User: The target is a nucleotidyltransferase family protein.

Target sequence: MTYGIIILAAGTGRRYRQSGGSGEKLLAHYPDAAGNPQPLLALTLANACETAMPVRVVCRPENAEIQALVQRAGAQTTLLASRGSGESIAAGVKAMPDMDGWLIVPGDMGWVTAQDYLRVSQALNQGHHQVRLACANKPGHPVGFTADYRQALMALSGDDGAKRLLNRETLLILQAPERVIRDADWFRAQD

Starting minibinder: QSSEEFFEESFEKFLKEFFQLFEFFLRLVEKHGNPKSFERFFREFIEDFLFNFSEFIKQIFEYQQ

Folding the sequences together gives this model.
Amino acid sequence: MTYGIIILAAGTGRRYRQSGGSGEKLLAHYPDAAGNPQPLLALTLANACETAMPVRVVCRPENAEIQALVQRAGAQTTLLASRGSGESIAAGVKAMPDMDGWLIVPGDMGWVTAQDYLRVSQALNQGHHQVRLACANKPGHPVGFTADYRQALMALSGDDGAKRLLNRETLLILQAPERVIRDADWFRAQD
Amino acid sequence: QSSEEFFEESFEKFLKEFFQLFEFFLRLVEKHGNPKSFERFFREFIEDFLFNFSEFIKQIFEYQQ
Repeated sequence: MTYGIIILAAGTGRRYRQSGGSGEKLLAHYPDAAGNPQPLLALTLANACETAMPVRVVCRPENAEIQALVQRAGAQTTLLASRGSGESIAAGVKAMPDMDGWLIVPGDMGWVTAQDYLRVSQALNQGHHQVRLACANKPGHPVGFTADYRQALMALSGDDGAKRLLNRETLLILQAPERVIRDADWFRAQD
Repeated sequence: QSSEEFFEESFEKFLKEFFQLFEFFLRLVEKHGNPKSFERFFREFIEDFLFNFSEFIKQIFEYQQ
């Protein structure tokens, strides 16, 4: 069973800038596990690449610095002037057609570890068709789907990612540490 | 299901998860082979272990309610 990781990095950053952020959210620096400052997307990429699964980043054509960062990490890019996270997921799945499933993570979730991805992929291997991590009552990432969802994922549009495909009776929710809900906004709120 | 059977099932699941975490940690340490990587991966392993242990204890406590 082979799963691909889709990192969503084609957003325009409106929410980040409306909350007071400056510049490009995914290039802002955050401490890695050793305390060294790194671009946020670099943290996400490093963890995803530790899984040895194929990694693909959906990013905007105008974001040359993000594209260079992805290339330095040894991951692949899909360029999309995306109008929403649903469209970005669809593009990522279309670019990885030969997978048995996909794990989806926002690019600003730099603290999701390789083990977090592997817990999701292992649950898909055990016969679950939709899997996500959560911390208490808060939904987290990655979110995983088997190839049974290929056509539904490819048909996604809008701003709600894959949310409409999640079915309470089918979805396996795995409890996980707080890191799986940690994004740039969570980290800034700790200040 | 008896309390003893539930404990045994839950503990067996916890042990399986522990060995999977430890095996993965060893693979990462082996792959990277330096002190900074060891410290990072050990911290991640401990965080996961403590979380899984907490979930195991919580399941036992909730079963007894």

All structures and binding effects discussed here are computed, not measured.

The first trial is L21K/K31R. Binder L21 rests against target Q115, and binder K31 forms a salt bridge with target E50. Is the variant expected to keep, gain or lose binding?

Advisor: It is likely to lose a great deal. No reliable bound structure emerges. A lysine near target R119 might be repelled, but neither mutation is tested alone.

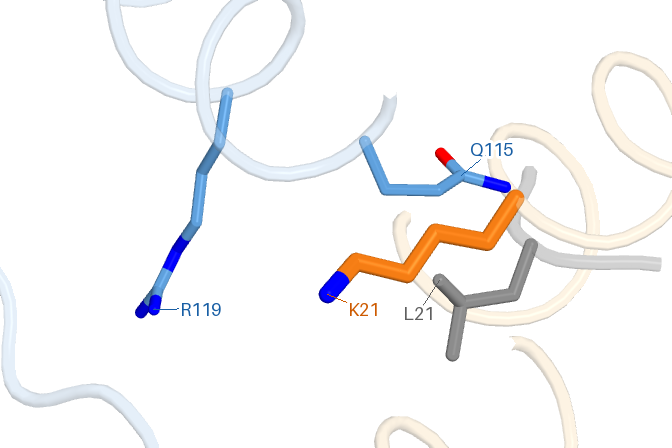
L21K near target Q115 and R119, with the old side chain gray, the new one orange and target residues blue. Here and below, any dashes link polar atoms that lie close in one sampled model; some don't hold up in repeat predictions, and the text doesn't count them.

User: Binder F41 only grazes target E50. What does F41Y do to predicted affinity?

Advisor: It lowers it sharply, and the binder cannot be placed with confidence. The faint original contact does not explain why an added hydroxyl costs so much.

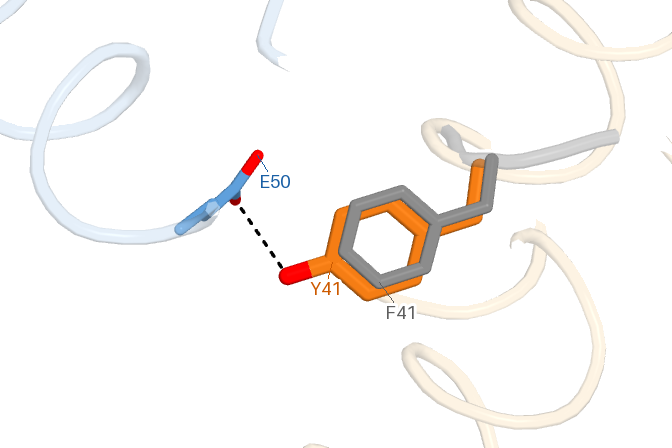
F41Y beside target E50.

User: Binder H32 hydrogen-bonds to target E50. Say we make H32R: gain, loss or no real change?

Advisor: A large predicted loss, with no dependable binding arrangement. Arginine complements glutamate in charge, so the difficulty may be its length or shape.

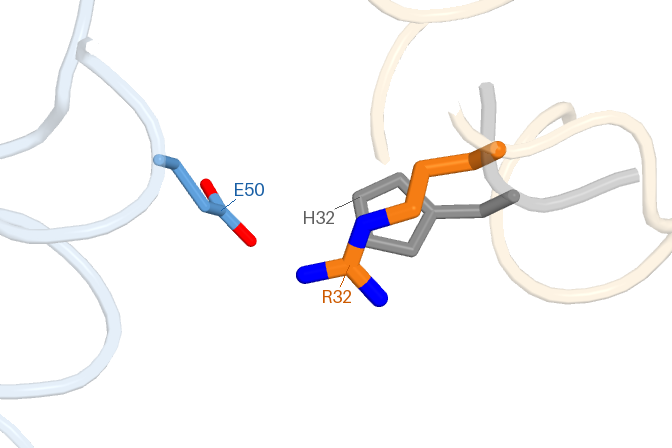
H32R beside target E50.

User: Does L21M, replacing the leucine against target Q115, leave the target bound more firmly than the starting design does?

Advisor: No, about as firmly in the prediction. Methionine still rests on Q115, apparently an adequate nonpolar substitute. Binder Q20 gains contact with target Q122, while binder R43, E44 and E47 lose interactions with target A33, T113 and R179, respectively. The starting design stays.

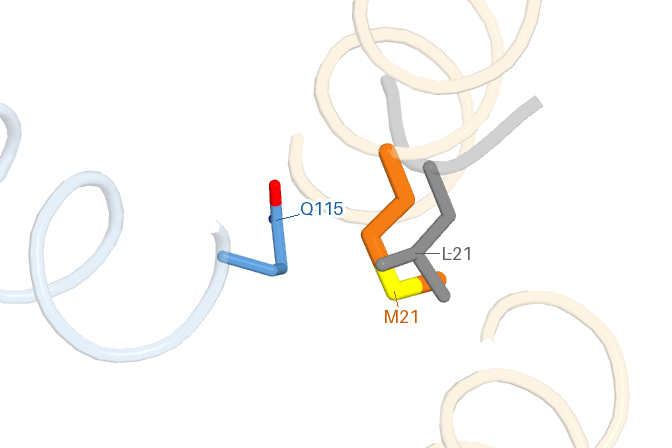
L21M beside target Q115.

User: Binder F24 lies against target A114 and L118. Should F24Y be considered a gain-of-binding variant?

Advisor: No, it is predicted to be roughly neutral and is not kept. Tyrosine holds target L118 but loses A114. Added packing of binder H32 and E47 against target E50 and R179 may offset that.

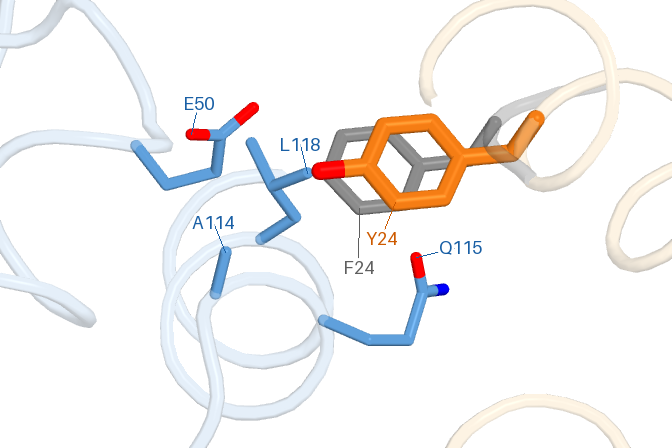
F24Y among target E50, A114, Q115 and L118.

User: Binder E55 just brushes target Q175. Does E55R bind less well than the best design so far?

Advisor: No, it is predicted to bind far better, and E55R is carried forward. Arginine lies against target Q175, perhaps thanks to its longer reach. The binder's first helix also changes partners: F24 trades target A114 for R119 and Q122, and binder L28 picks up A114. Binder L21 loses its packing with target Q115, and binder K31 its salt bridge. The gain may partly reflect this wider adjustment.

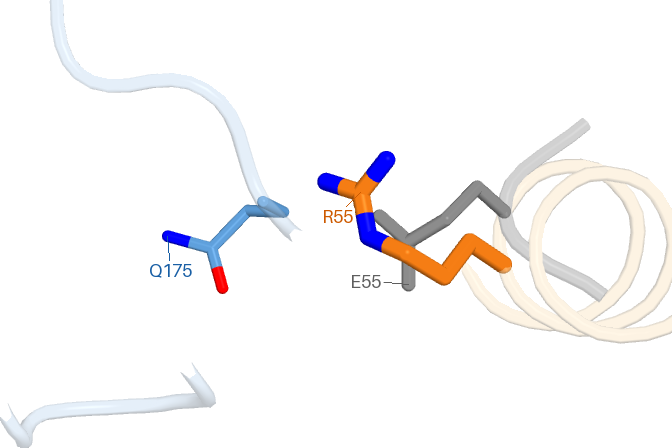
E55R beside target Q175.

User: Binder L28 now contacts target A114, Q115 and L118, and binder R55 contacts target Q175. Is L28Q/R55V expected to keep, gain or lose binding?

Advisor: It is likely to lose heavily. The glutamine hydrogen-bonds to target E50 instead, the valine makes no lasting contact, and binder F24 leaves target R119 and Q122 for A114. Lost packing at either mutated position could be responsible.

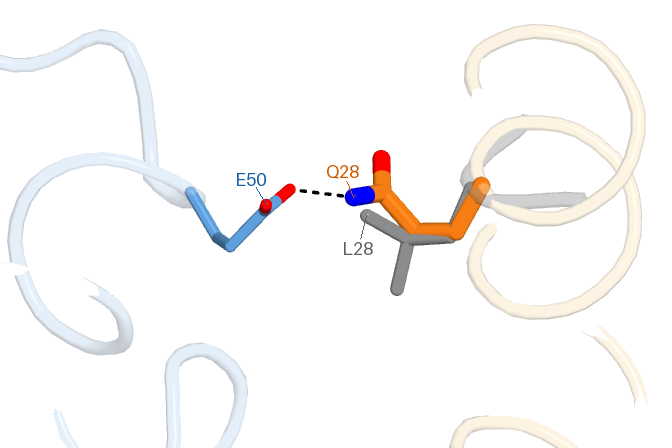
L28Q beside target E50, with the old binder superimposed on the new pose.

User: Binder R40 touches target A33 and forms a salt bridge with target E50, while binder F51 covers target Q175, A176 and P177. What does R40V/F51P do to affinity?

Advisor: It greatly lowers predicted affinity, leaving no trustworthy complex. Valine cannot form the salt bridge, and proline removes an aromatic ring and may distort the second helix. Their effects cannot be separated here.

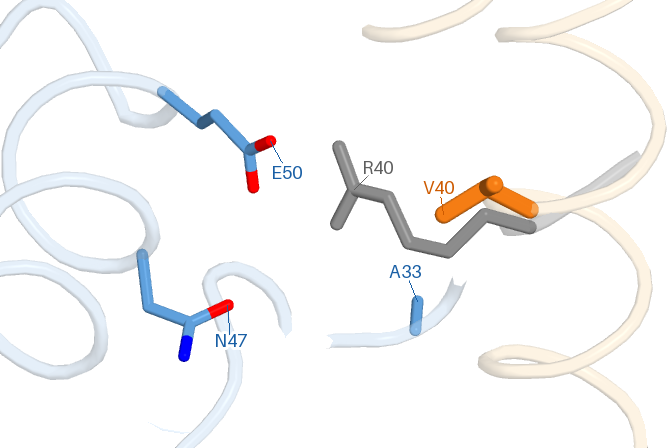
R40V near target A33, N47 and E50, with the variant superimposed on the earlier design's pose.

User: Say we make L28Y, replacing the leucine nestled against target A114, Q115 and L118. Gain, loss or no real change?

Advisor: A large computed loss, with the binder's placement uncertain. Tyrosine may be too bulky or too polar for the space that leucine fills.

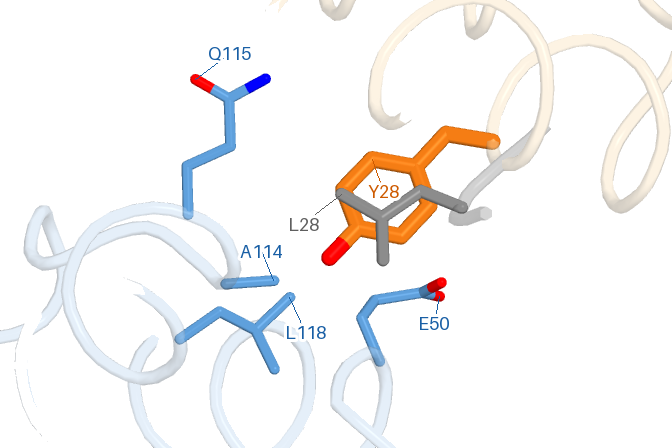
L28Y among target E50, A114, Q115 and L118.

User: Binder Q20 skims target R119, Q122 and Q126, and binder L21 now hardly reaches target Q115. Does Q20S/L21R hold the target more firmly than the best design so far?

Advisor: No, less firmly in the model. Serine hydrogen-bonds to target Q122, arginine hydrogen-bonds to target Q115 and lies against Q115 and R119, and binder E17 gains a salt bridge with R119. However, the new arginine puts its positive charge close to that of R119, which may outweigh those additions.

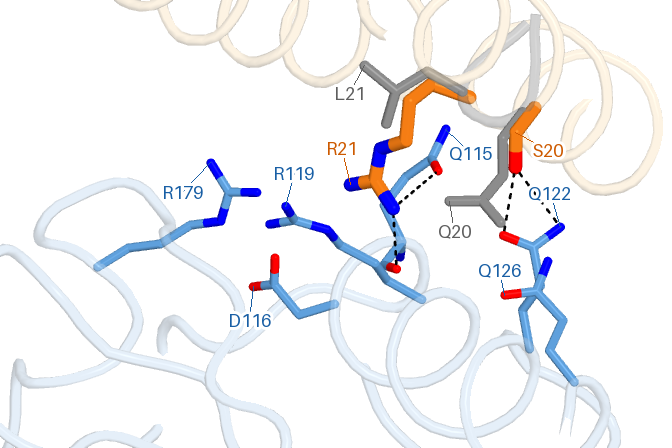
Q20S/L21R among target Q115, D116, R119, Q122, Q126 and R179.

User: F51N replaces the ring lying across target Q175, A176 and P177. Should it count as a gain-of-binding variant?

Advisor: No, predicted binding falls steeply, and no convincing complex forms. A small polar amide probably cannot replace the broad nonpolar surface that phenylalanine offers this stretch.

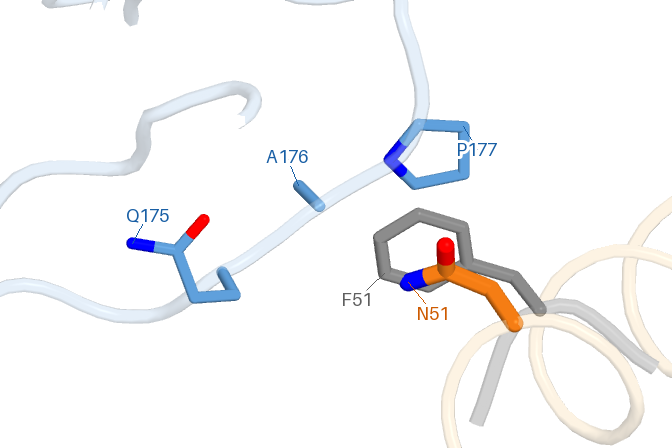
F51N beside target Q175, A176 and P177.

User: Binder E44 rests on target T113, while binder L50 has no consistent target contact. Does E44I/L50I bind less well than the best design so far?

Advisor: No, it is predicted to bind better, and both mutations join E55R. Binder I44 touches target T113 and Q115, binder L21 reaches target R119, and binder I50 still lacks a steady partner. A nonpolar side chain may suit position 44 better than a charged one, though position 50 could contribute indirectly.

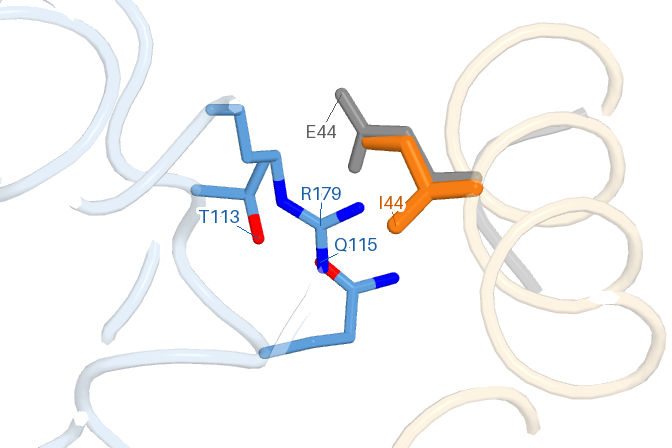
E44I near target T113, Q115 and R179.

User: In this design, binder F41 sits against target E50. Is F41Y expected to keep, gain or lose binding here?

Advisor: It is likely to lose a lot. Tyrosine keeps the contact and adds a hydrogen bond to E50, but binder L21 leaves target R119, and binder E47 loses its salt bridge with target R179. Accommodating the hydroxyl may disturb the surrounding fit.

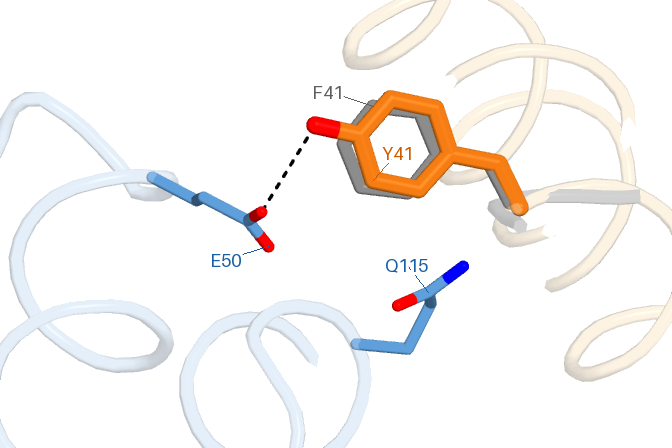
F41Y near target E50 and Q115.

User: Binder Q20 lightly touches target R119, Q122 and Q126, and binder F41 rests on target E50. What does Q20W/F41W do to affinity?

Advisor: It lowers computed affinity sharply. Binder W20 covers target L118, R119 and Q122, hydrogen-bonding to the last, and binder W41 hydrogen-bonds to target E50. Yet binder L21 and F24 both lose target R119, and F24 also loses Q122. Either large ring could be displacing useful packing.

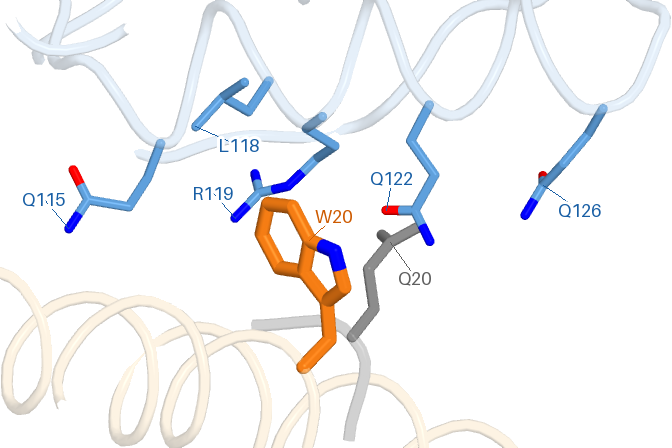
Q20W among target Q115, L118, R119, Q122 and Q126.

User: Say we make F41I, replacing the ring against target E50. Gain, loss or no real change?

Advisor: A large predicted loss. The binder sits differently, with isoleucine against target A33. Being nonpolar seems insufficient here, and the shape of phenylalanine may help set the binder's orientation.

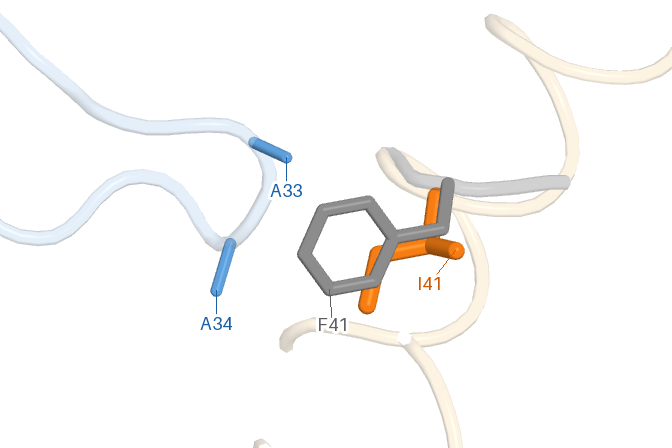
F41I near target A33 and A34, with the old binder superimposed on the new pose.

User: Binder D48 forms a salt bridge with target R179. Does D48E leave the target bound more firmly?

Advisor: No, far less firmly by prediction, and no reliable placement is found. The charge is unchanged, which suggests that one extra methylene is enough to spoil the geometry.

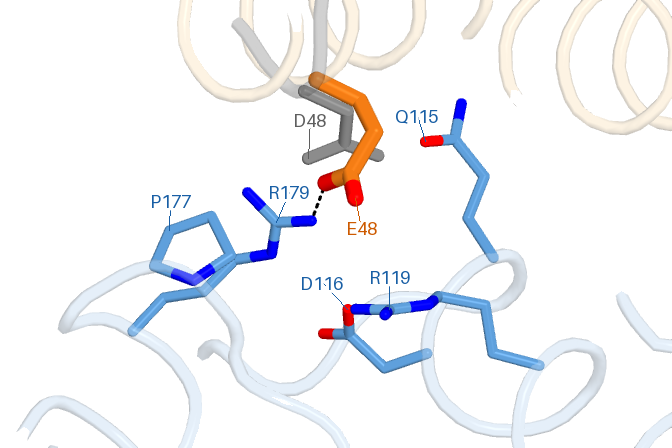
D48E among target Q115, D116, R119, P177 and R179.

User: Binder F24 contacts target L118, R119 and Q122, and binder F41 contacts target E50. Does F24I/F41Y bind less well than the best design so far?

Advisor: No, it is predicted to bind about as well, and it is not adopted. Isoleucine touches target Q115, L118 and R119. Tyrosine rests against and hydrogen-bonds to target E50, and also makes a backbone hydrogen bond with target Q115. Binder Q20 gains contact with target Q122. Since F41Y alone is very costly, F24I appears to compensate, perhaps by making room.

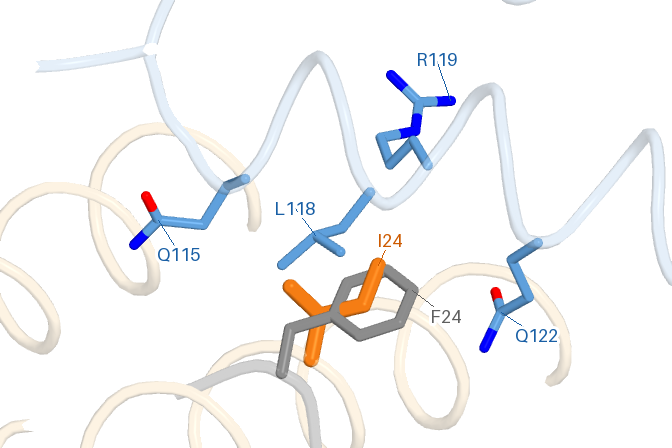
F24I among target Q115, L118, R119 and Q122.

User: Which design is best overall, and what does this target want from a binder?

Advisor: The best is E44I/L50I/E55R, which has a confidently modelled interface and is predicted to bind far better than the start.

Final sequence: QSSEEFFEESFEKFLKEFFQLFEFFLRLVEKHGNPKSFERFFRIFIEDFIFNFSRFIKQIFEYQQ

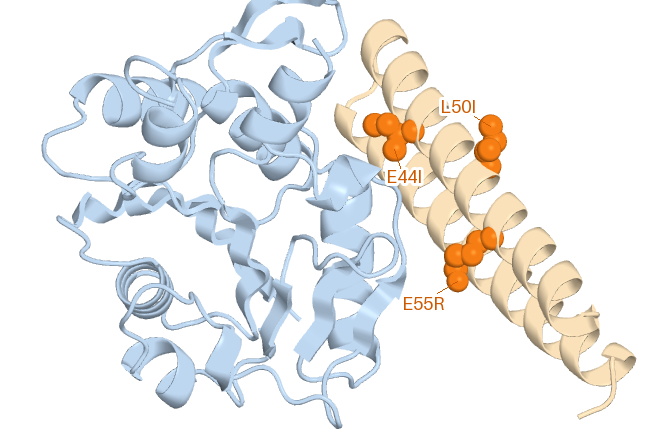
The final complex, with the target pale blue, the binder pale orange and the side chains changed by E44I/L50I/E55R as orange spheres.

The predictions favor nonpolar packing flanked by well-placed polar contacts. On the binder's first helix, L28 fits target A114, Q115 and L118, while binder F24 covers target L118, R119 and Q122, and binder L21 also meets R119. On the second helix, they favor phenylalanine at 51 across target Q175 to P177, a long arginine at 55 against Q175, and possibly isoleucine at 44 against target T113 and Q115.

Around target E50, the favored design offers a hydrogen bond from H32, a positive charge from R40 and a ring from F41. Target R179 pairs with the binder's acidic E47 and D48, with the shorter aspartate preferred at 48.

The predictions argue against tyrosine at binder position 28, arginine at 32, asparagine at 51 and, less certainly, positive charge at 21. Replacing F41 is tolerated only as tyrosine alongside F24I. Extra hydrogen bonds do not ensure better predicted binding, especially when they cost existing packing or bring like charges together.